# Varying an antibody against RsfS, one residue at a time

The target is the ribosomal silencing factor RsfS: MKGKNDLELEKEVSSIVNIIEDKKGQDIKVYDMRGRSPFFDYSILCTGSSSRNIEAIASDIKKSLTNIRNVEGLEECNWVLIDGGDIIVSVFSKDAREYYQLDAFYSGVNGNQTEEEID

The starting binder is an antibody Fv: VH: QITLKESGPTLVKPTQTLTLTCSFSGFSLDTDRVAVGWIRQPPGKALEWLALIYSGDYTVHTTSLKTRLTISKDTSKNQVVLTMTNMDPVDTATYYCARSNLLPSYNPKAFDIWGQGTTVTVSS VL: ELVLTQPPSVSAAPGQKVTISCSGSSSKIALFLVSWYQQLPGTAPKLLIYDNKKRPSGIPDRFSGSKSGTSATLGITGLQTGDEADYYCGTSGGYGYVGVFGGGTELTVL

A model of the two together, with the target as the first chain:
Amino acid sequence: MKGKNDLELEKEVSSIVNIIEDKKGQDIKVYDMRGRSPFFDYSILCTGSSSRNIEAIASDIKKSLTNIRNVEGLEECNWVLIDGGDIIVSVFSKDAREYYQLDAFYSGVNGNQTEEEID
Amino acid sequence: QITLKESGPTLVKPTQTLTLTCSFSGFSLDTDRVAVGWIRQPPGKALEWLALIYSGDYTVHTTSLKTRLTISKDTSKNQVVLTMTNMDPVDTATYYCARSNLLPSYNPKAFDIWGQGTTVTVSS
Amino acid sequence: ELVLTQPPSVSAAPGQKVTISCSGSSSKIALFLVSWYQQLPGTAPKLLIYDNKKRPSGIPDRFSGSKSGTSATLGITGLQTGDEADYYCGTSGGYGYVGVFGGGTELTVL
């Protein structure tokens, strides 16, 4: 699975960010997890303004990613998780993004016992 | 085949420290995107989620017991260890370990495989 | 602080349908993915439903899950005496917190 060079990976991340921007996704954050996660390289978070907007963003990202392993949450459209292997994309409603706190997790902001996740 | 099994003392005295071991097979907390949690159930009472340890060494504890709980893993032995300090008779329960798959975001899903449980009585 | 409330008990005859509700203390329960567990007498819990309505492999389709904005529901059709058990709803945890379980519902098959 891990065969892409950094340049190819960065191009794919940029393409996804452009898709999100074109569909008016908000609060786009790109987290570089290389060296911090054994399972993926980048996590991209964004917020959609409505269920239709979330679905539209997710649909276009699905068409762009080359190695989709799984897609979760399309029916509910509170949190659509697109597993592209090296790149994970999350399209949230505002309320779901606040509830699940992935921004805090990926940024390493302290909480319960989060310091042990660095190992 | 995925299995988990709890082991440890069945009787402890008040104030003692409880140490429980979850021995598992069929998955790896080193290479798989999973977590192992501990859940207890007092006699005739509801399930209570205690703690969770992730394949990436991230741990979470229930807030009410955070100062009393420690969860750790030994991936070379396929074991997870729960330690609970200052035991009290109200901590008498059946203790289960269980596996959860993790989303790529490291958020846990439901507990899909459970151990058989071990009953711990706290009494003088 | 999320609390999941279930009826303490429900009963129905063999062959009938029963539903078990799971109500959240938060108006934002629509954000939560709900799971359901069956606990037969003297045994460990077993996962029946995850992600509100998905069944793991091996769970028959007479077990179903649904969620509307304020509550989740487990449905059991074609009741069998072997369905007599305690049923728990639950949520997943997240960054810095564990999930919660409901108080449980005792199903009696008369």

The site on RsfS is rich in aromatic residues. W79 and L81 lie on a strand, Y99, Y100 and F105 in a helical region, and F39 and F40 in a loop. In the starting complex, CDR-H3 reaches all three groups, while CDR-L1 and CDR-L3 gather around the target's Y99 and CDR-L2 faces its acidic E72, E75 and E76.

Binder residues are marked VH or VL, and numbering is sequential along each chain. Each step makes one change to the parent sequence, the best design up to that point. The structures and binding effects may be plausible, but all are predictions and none has been measured.

## Step 1: VL F32M

Replacing this CDR-L1 phenylalanine with methionine is predicted to be strongly beneficial. Both side chains rest against the target's Y99, and elsewhere VH S105 gains contact with target L81. A flexible methionine may fit the tyrosine better than a rigid ring does, though the contacts hardly explain so large an effect. The change enters the parent sequence.

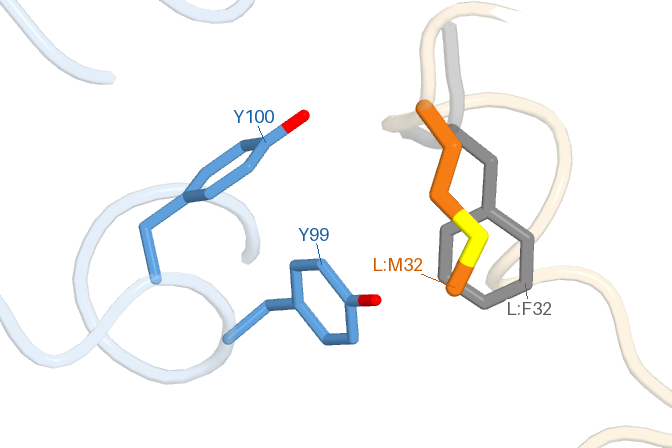
VL F32M, with the old side chain in gray, the new one in orange, and target Y99 and Y100 in blue. The close-ups each come from a single predicted structure, whose polar contacts are dashed; the text goes by what most predictions agree on, which may be fewer bonds.

## Step 2: VH K109Y

A tyrosine at this CDR-H3 position is computed to be highly unfavorable. The lysine only grazes target E72, and the tyrosine finds no lasting partner. The binder shifts, separating VH L103 from target L81 and VH P104 from target I88, and breaking the hydrogen bond from VH Y106 to target S37. A positive charge near the acidic patch may help position the loop. Lysine stays.

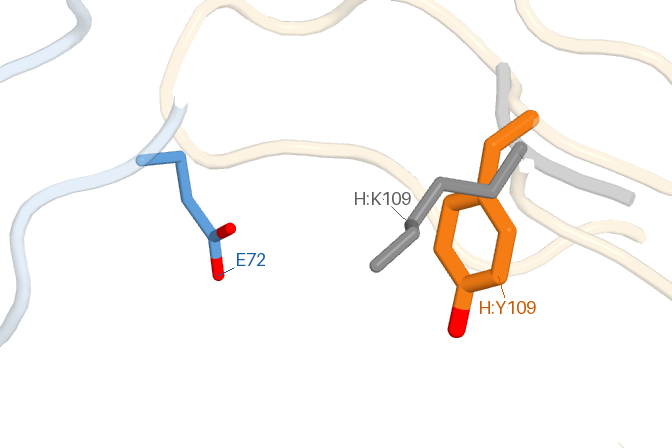
VH K109Y, shown with target E72.

## Step 3: VL L31F

This CDR-L1 change is predicted to be harmful and is set aside. Leucine nestles among the target's N78, D95, A96 and Y99, with a backbone hydrogen bond to Y100. Phenylalanine keeps all of these, and VL Y95 gains contact with target Q101, so the contacts do not explain the decline.

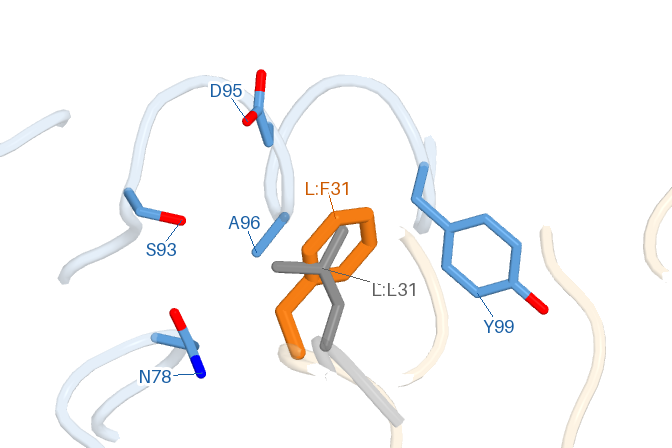
VL L31F among target N78, S93, D95, A96 and Y99.

## Step 4: VH N107W

Tryptophan here in CDR-H3 is predicted to be neutral. Asparagine lies against target W79, and the larger ring extends to Y99 and Y100 as well. VL Y95 picks up target Q101, while VH S105 loses target L81. The gains and losses may cancel, and the parent sequence is unchanged.

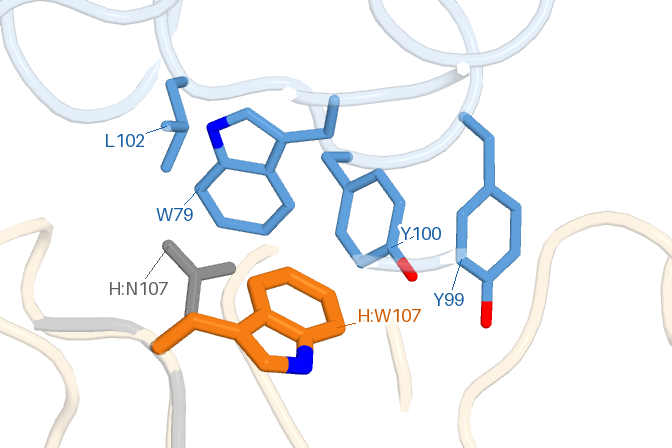
VH N107W with target W79, Y99, Y100 and L102.

## Step 5: VH Y58T

Shrinking this CDR-H2 tyrosine to threonine is predicted to be deleterious. The ring leans on target F105, whereas threonine merely brushes target Q113. The shorter side chain probably cannot reach the phenylalanine, and tyrosine is retained.

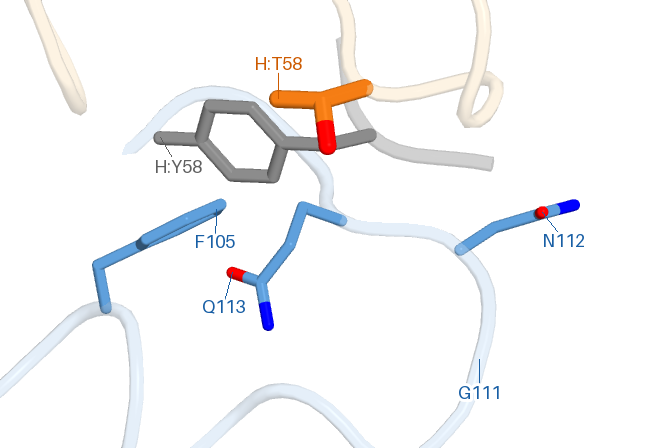
VH Y58T near target F105, G111, N112 and Q113.

## Step 6: VH T59S

At the neighboring position, serine is predicted to be harmless, with no advantage either. Threonine hydrogen-bonds to target Q113 through both backbone and side chain. Serine only skims target T114, while VH L103 gains contact with target E72. The bonds to Q113 appear to be worth little, perhaps because water can replace them. The change is not adopted.

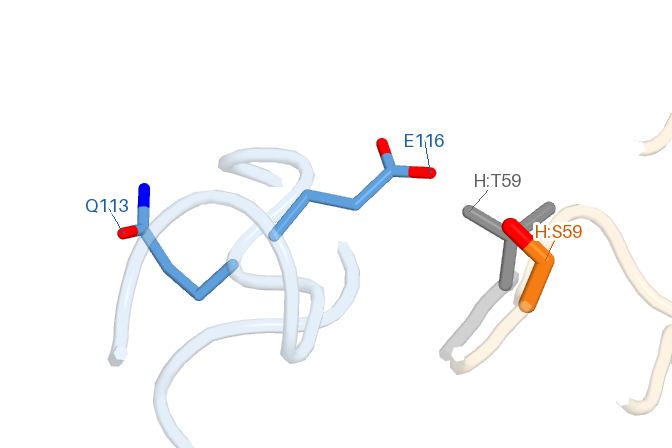
VH T59S with target Q113 and E116.

## Step 7: VH R33F

This CDR-H1 change is computed to be unfavorable. Arginine lies against target F39, and phenylalanine adds S37, but the binder moves. New interactions form, including a salt bridge from VH K109 to target E72. Meanwhile VH L103 and VH S105 both leave target L81, and the serine loses its backbone hydrogen bond to target Y106. Those losses seem to outweigh the gains, and arginine stays.

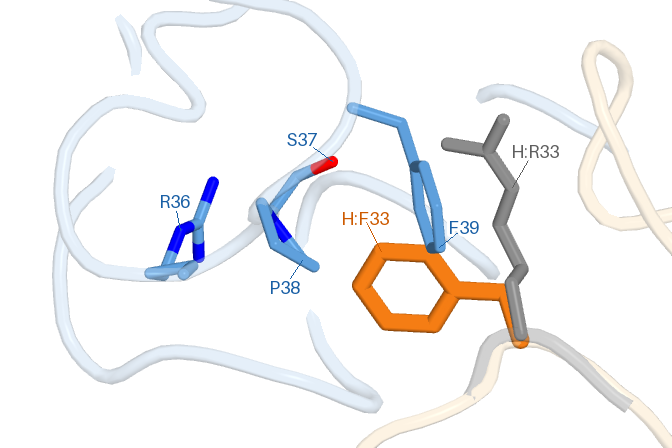
VH R33F with target R36, S37, P38 and F39, the old binder superimposed on the new pose.

## Step 8: VL L31W

Tryptophan at VL 31 is predicted to be very harmful and is rejected. Where leucine sits among target N78, D95, A96 and Y99, this variant cannot be placed reliably on the target. The indole may be too bulky for the space, but there is no trustworthy structure to confirm that.

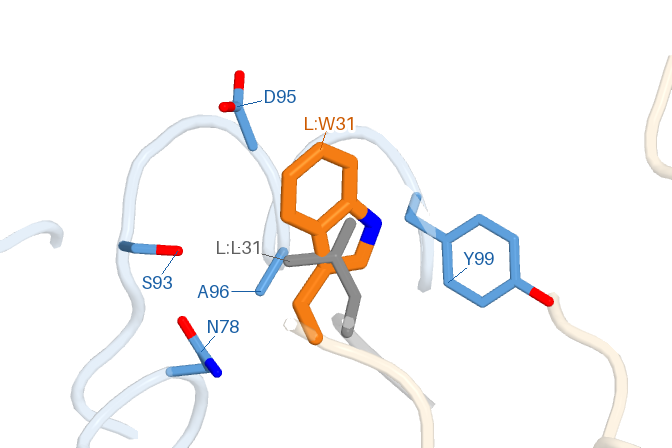
VL L31W, shown with target N78, S93, D95, A96 and Y99.

## Step 9: VL Y95I

In CDR-L3, this swap is predicted to be neutral. Tyrosine touches target A104 and F105, while isoleucine touches L102 and F105. Nonpolar contact here apparently does not require a ring. The parent sequence keeps tyrosine.

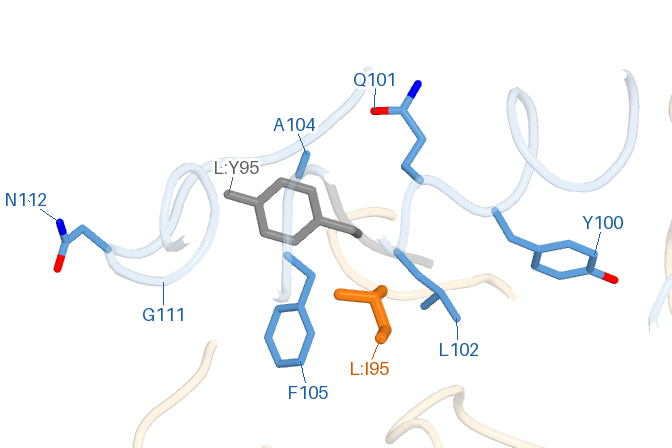
VL Y95I with target residues including Q101, L102, A104 and F105.

## Step 10: VL L31G

Removing the side chain at VL 31 is computed to be highly unfavorable. No dependable binding orientation emerges. Glycine has nothing to replace leucine's packing against target N78, D95, A96 and Y99, and it may also loosen CDR-L1. Taken with the tryptophan result, this suggests a space that needs filling but has limited room. Leucine remains.

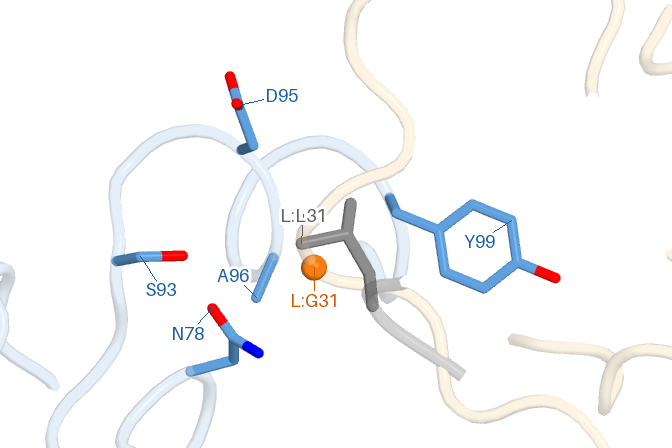
VL L31G and target N78, S93, D95, A96 and Y99.

## Step 11: VH Y106Q

Glutamine in place of this CDR-H3 tyrosine is predicted to be very helpful. It gives up the hydrogen bond to target S37 and the contact with F39, while keeping F40 and F105. Elsewhere, VH Y54 meets target F105, VL Y97 meets target Y100, and the VL G96 backbone hydrogen-bonds to target Q101. The slimmer side chain may let the other loops settle closer. This variant becomes the parent sequence.

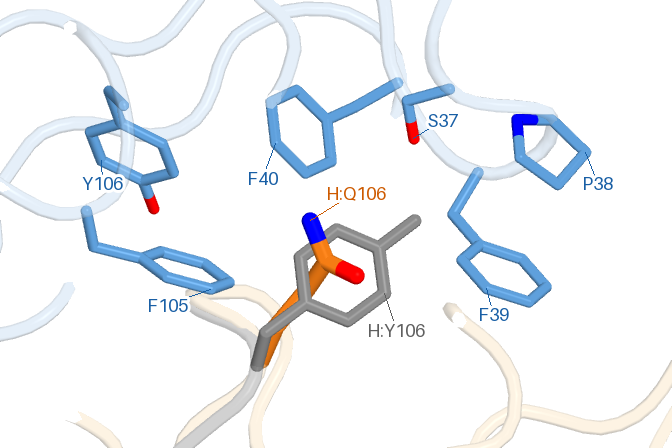
VH Y106Q with the target's S37, F39, F40, F105 and Y106.

## Step 12: VH G56F

Adding a ring at this CDR-H2 position is predicted to be deleterious. Glycine has no stable contact, and phenylalanine reaches target F105. However, the interactions just gained by VH Y54, VL G96 and VL Y97 disappear. The new ring may compete with VH Y54 for the same surface. Glycine is kept.

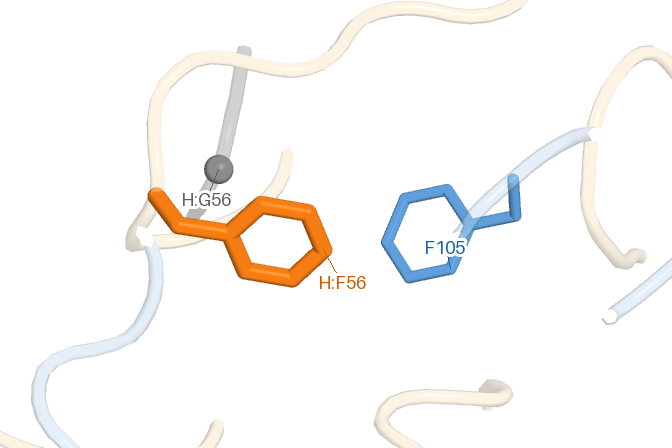
VH G56F beside target F105.

## Step 13: VH S105K

Lysine here in CDR-H3 is predicted to be severely harmful. Serine fits against target W79 and L81, with a backbone hydrogen bond to target Y106. Lysine keeps the packing but bonds to the W79 backbone instead. Although VH P104 gains target E72, VH L103 loses target W79 and L81, and VH Y58 loses target F105. A long, charged side chain probably crowds this hydrophobic patch. The change is dropped.

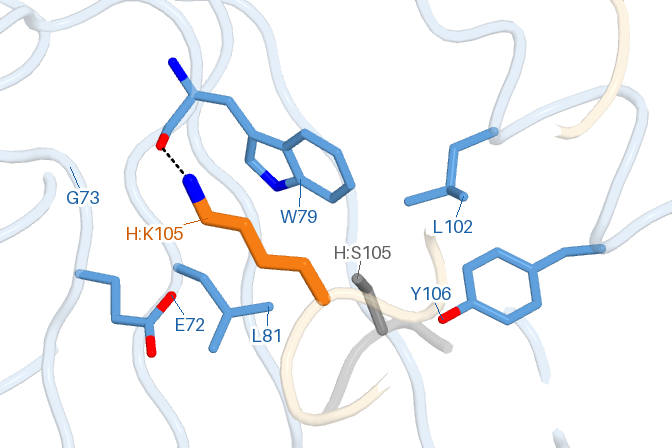
VH S105K amid target E72, W79, L81, L102 and Y106.

## Step 14: VH K109R

Exchanging lysine for arginine is computed to be favorable, and the change is carried forward. Either residue makes only glancing contact with target E72, but VH Q106 now reaches target F39. Given the tyrosine result, positive charge may matter here, with arginine perhaps supporting CDR-H3 better. Its own contacts do not show why.

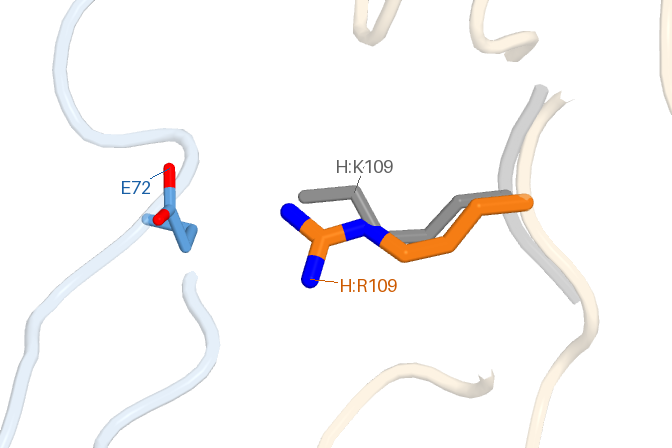
VH K109R, shown with target E72.

## Step 15: VL Y97K

This CDR-L3 change is predicted to be strongly deleterious. Tyrosine sits against target Y99 and Y100, whereas lysine turns to target I118. A backbone hydrogen bond forms between VL Y95 and target Y100, but the one from VL G96 to target Q101 breaks. Lost aromatic packing is the likely cost, and tyrosine stays.

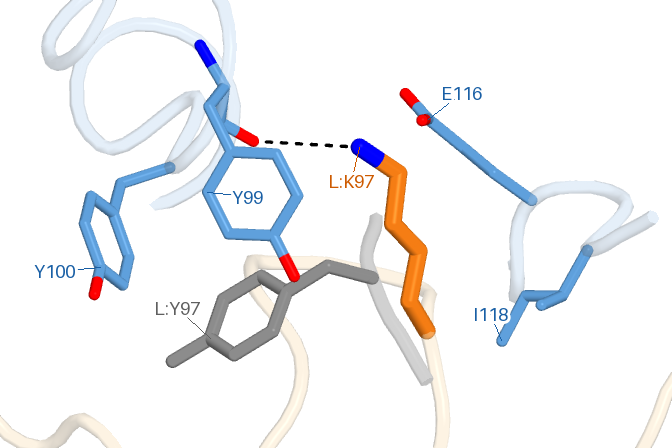
VL Y97K with target Y99, Y100, E116 and I118.

## Step 16: VL L31F

Tried on the current parent sequence, phenylalanine is predicted to be neutral. It again preserves leucine's contacts with target N78, D95, A96 and Y99 and the backbone bond to Y100. The contrast with step 3 suggests that tolerance depends on the rest of the binder, which now carries VH Y106Q and VH K109R. Leucine is retained.

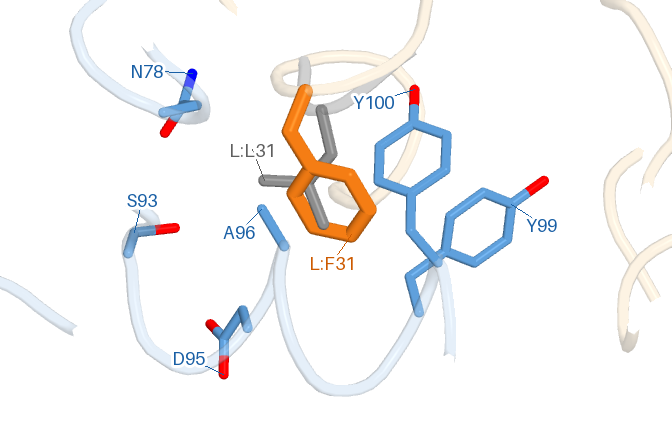
VL L31F among target N78, S93, D95, A96, Y99 and Y100.

## Step 17: VH S105G

Glycine at VH 105 is predicted to be harmful. The backbone hydrogen bond to target Y106 survives, but serine's packing against target W79 and L81 is gone, and VH Q106 loses target F39. Alongside the lysine result, this points to a need for a small side chain. Serine stays.

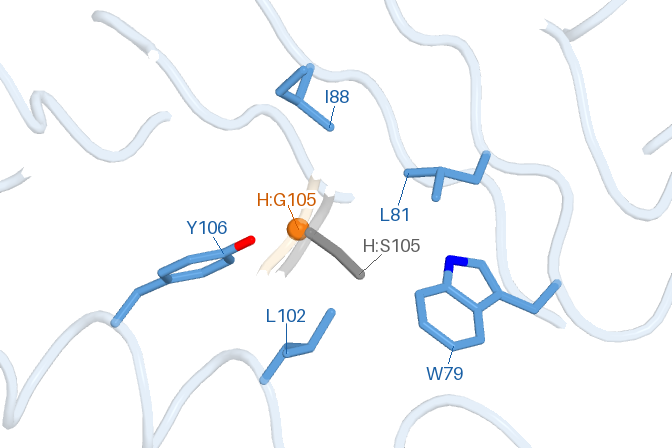
VH S105G with target W79, L81, I88, L102 and Y106.

## The resulting design

The best design combines VL F32M, VH Y106Q and VH K109R. Together they are predicted to be strongly beneficial relative to the start, and the interface is modelled with confidence.

Its sequence is: VH: QITLKESGPTLVKPTQTLTLTCSFSGFSLDTDRVAVGWIRQPPGKALEWLALIYSGDYTVHTTSLKTRLTISKDTSKNQVVLTMTNMDPVDTATYYCARSNLLPSQNPRAFDIWGQGTTVTVSS VL: ELVLTQPPSVSAAPGQKVTISCSGSSSKIALMLVSWYQQLPGTAPKLLIYDNKKRPSGIPDRFSGSKSGTSATLGITGLQTGDEADYYCGTSGGYGYVGVFGGGTELTVL

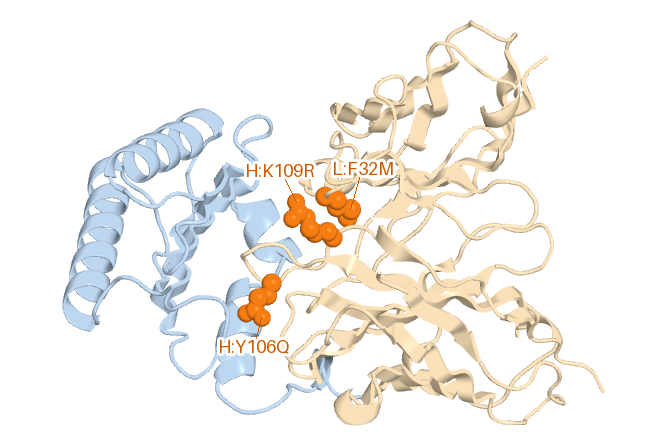
The whole final complex, with RsfS in pale blue, the binder in pale orange, and side chains that differ from the start as orange spheres.

## What RsfS wants from a binder

Around the target's Y99 and Y100, the predictions favor a medium-sized hydrophobic residue such as leucine at VL 31, methionine over phenylalanine at VL 32, and tyrosine over lysine at VL 97. Phenylalanine at VL 31 is at best tolerated.

On target W79 and L81, they favor keeping VH L103 in contact, with a small serine at VH 105. Target F105 is best served by tyrosine at VH 58 and glutamine at VH 106, with VH Y54 joining in, while VL 95 accepts tyrosine or isoleucine. Near the acidic patch, where VL K53 and VL K54 form salt bridges, a positive residue is preferred at VH 109, especially arginine.

The predictions argue against glycine or tryptophan at VL 31, glycine or lysine at VH 105, and the aromatic replacements tried at VH 33, 56 and 109. They favor side chains that fit their own space while leaving the other loops' contacts intact.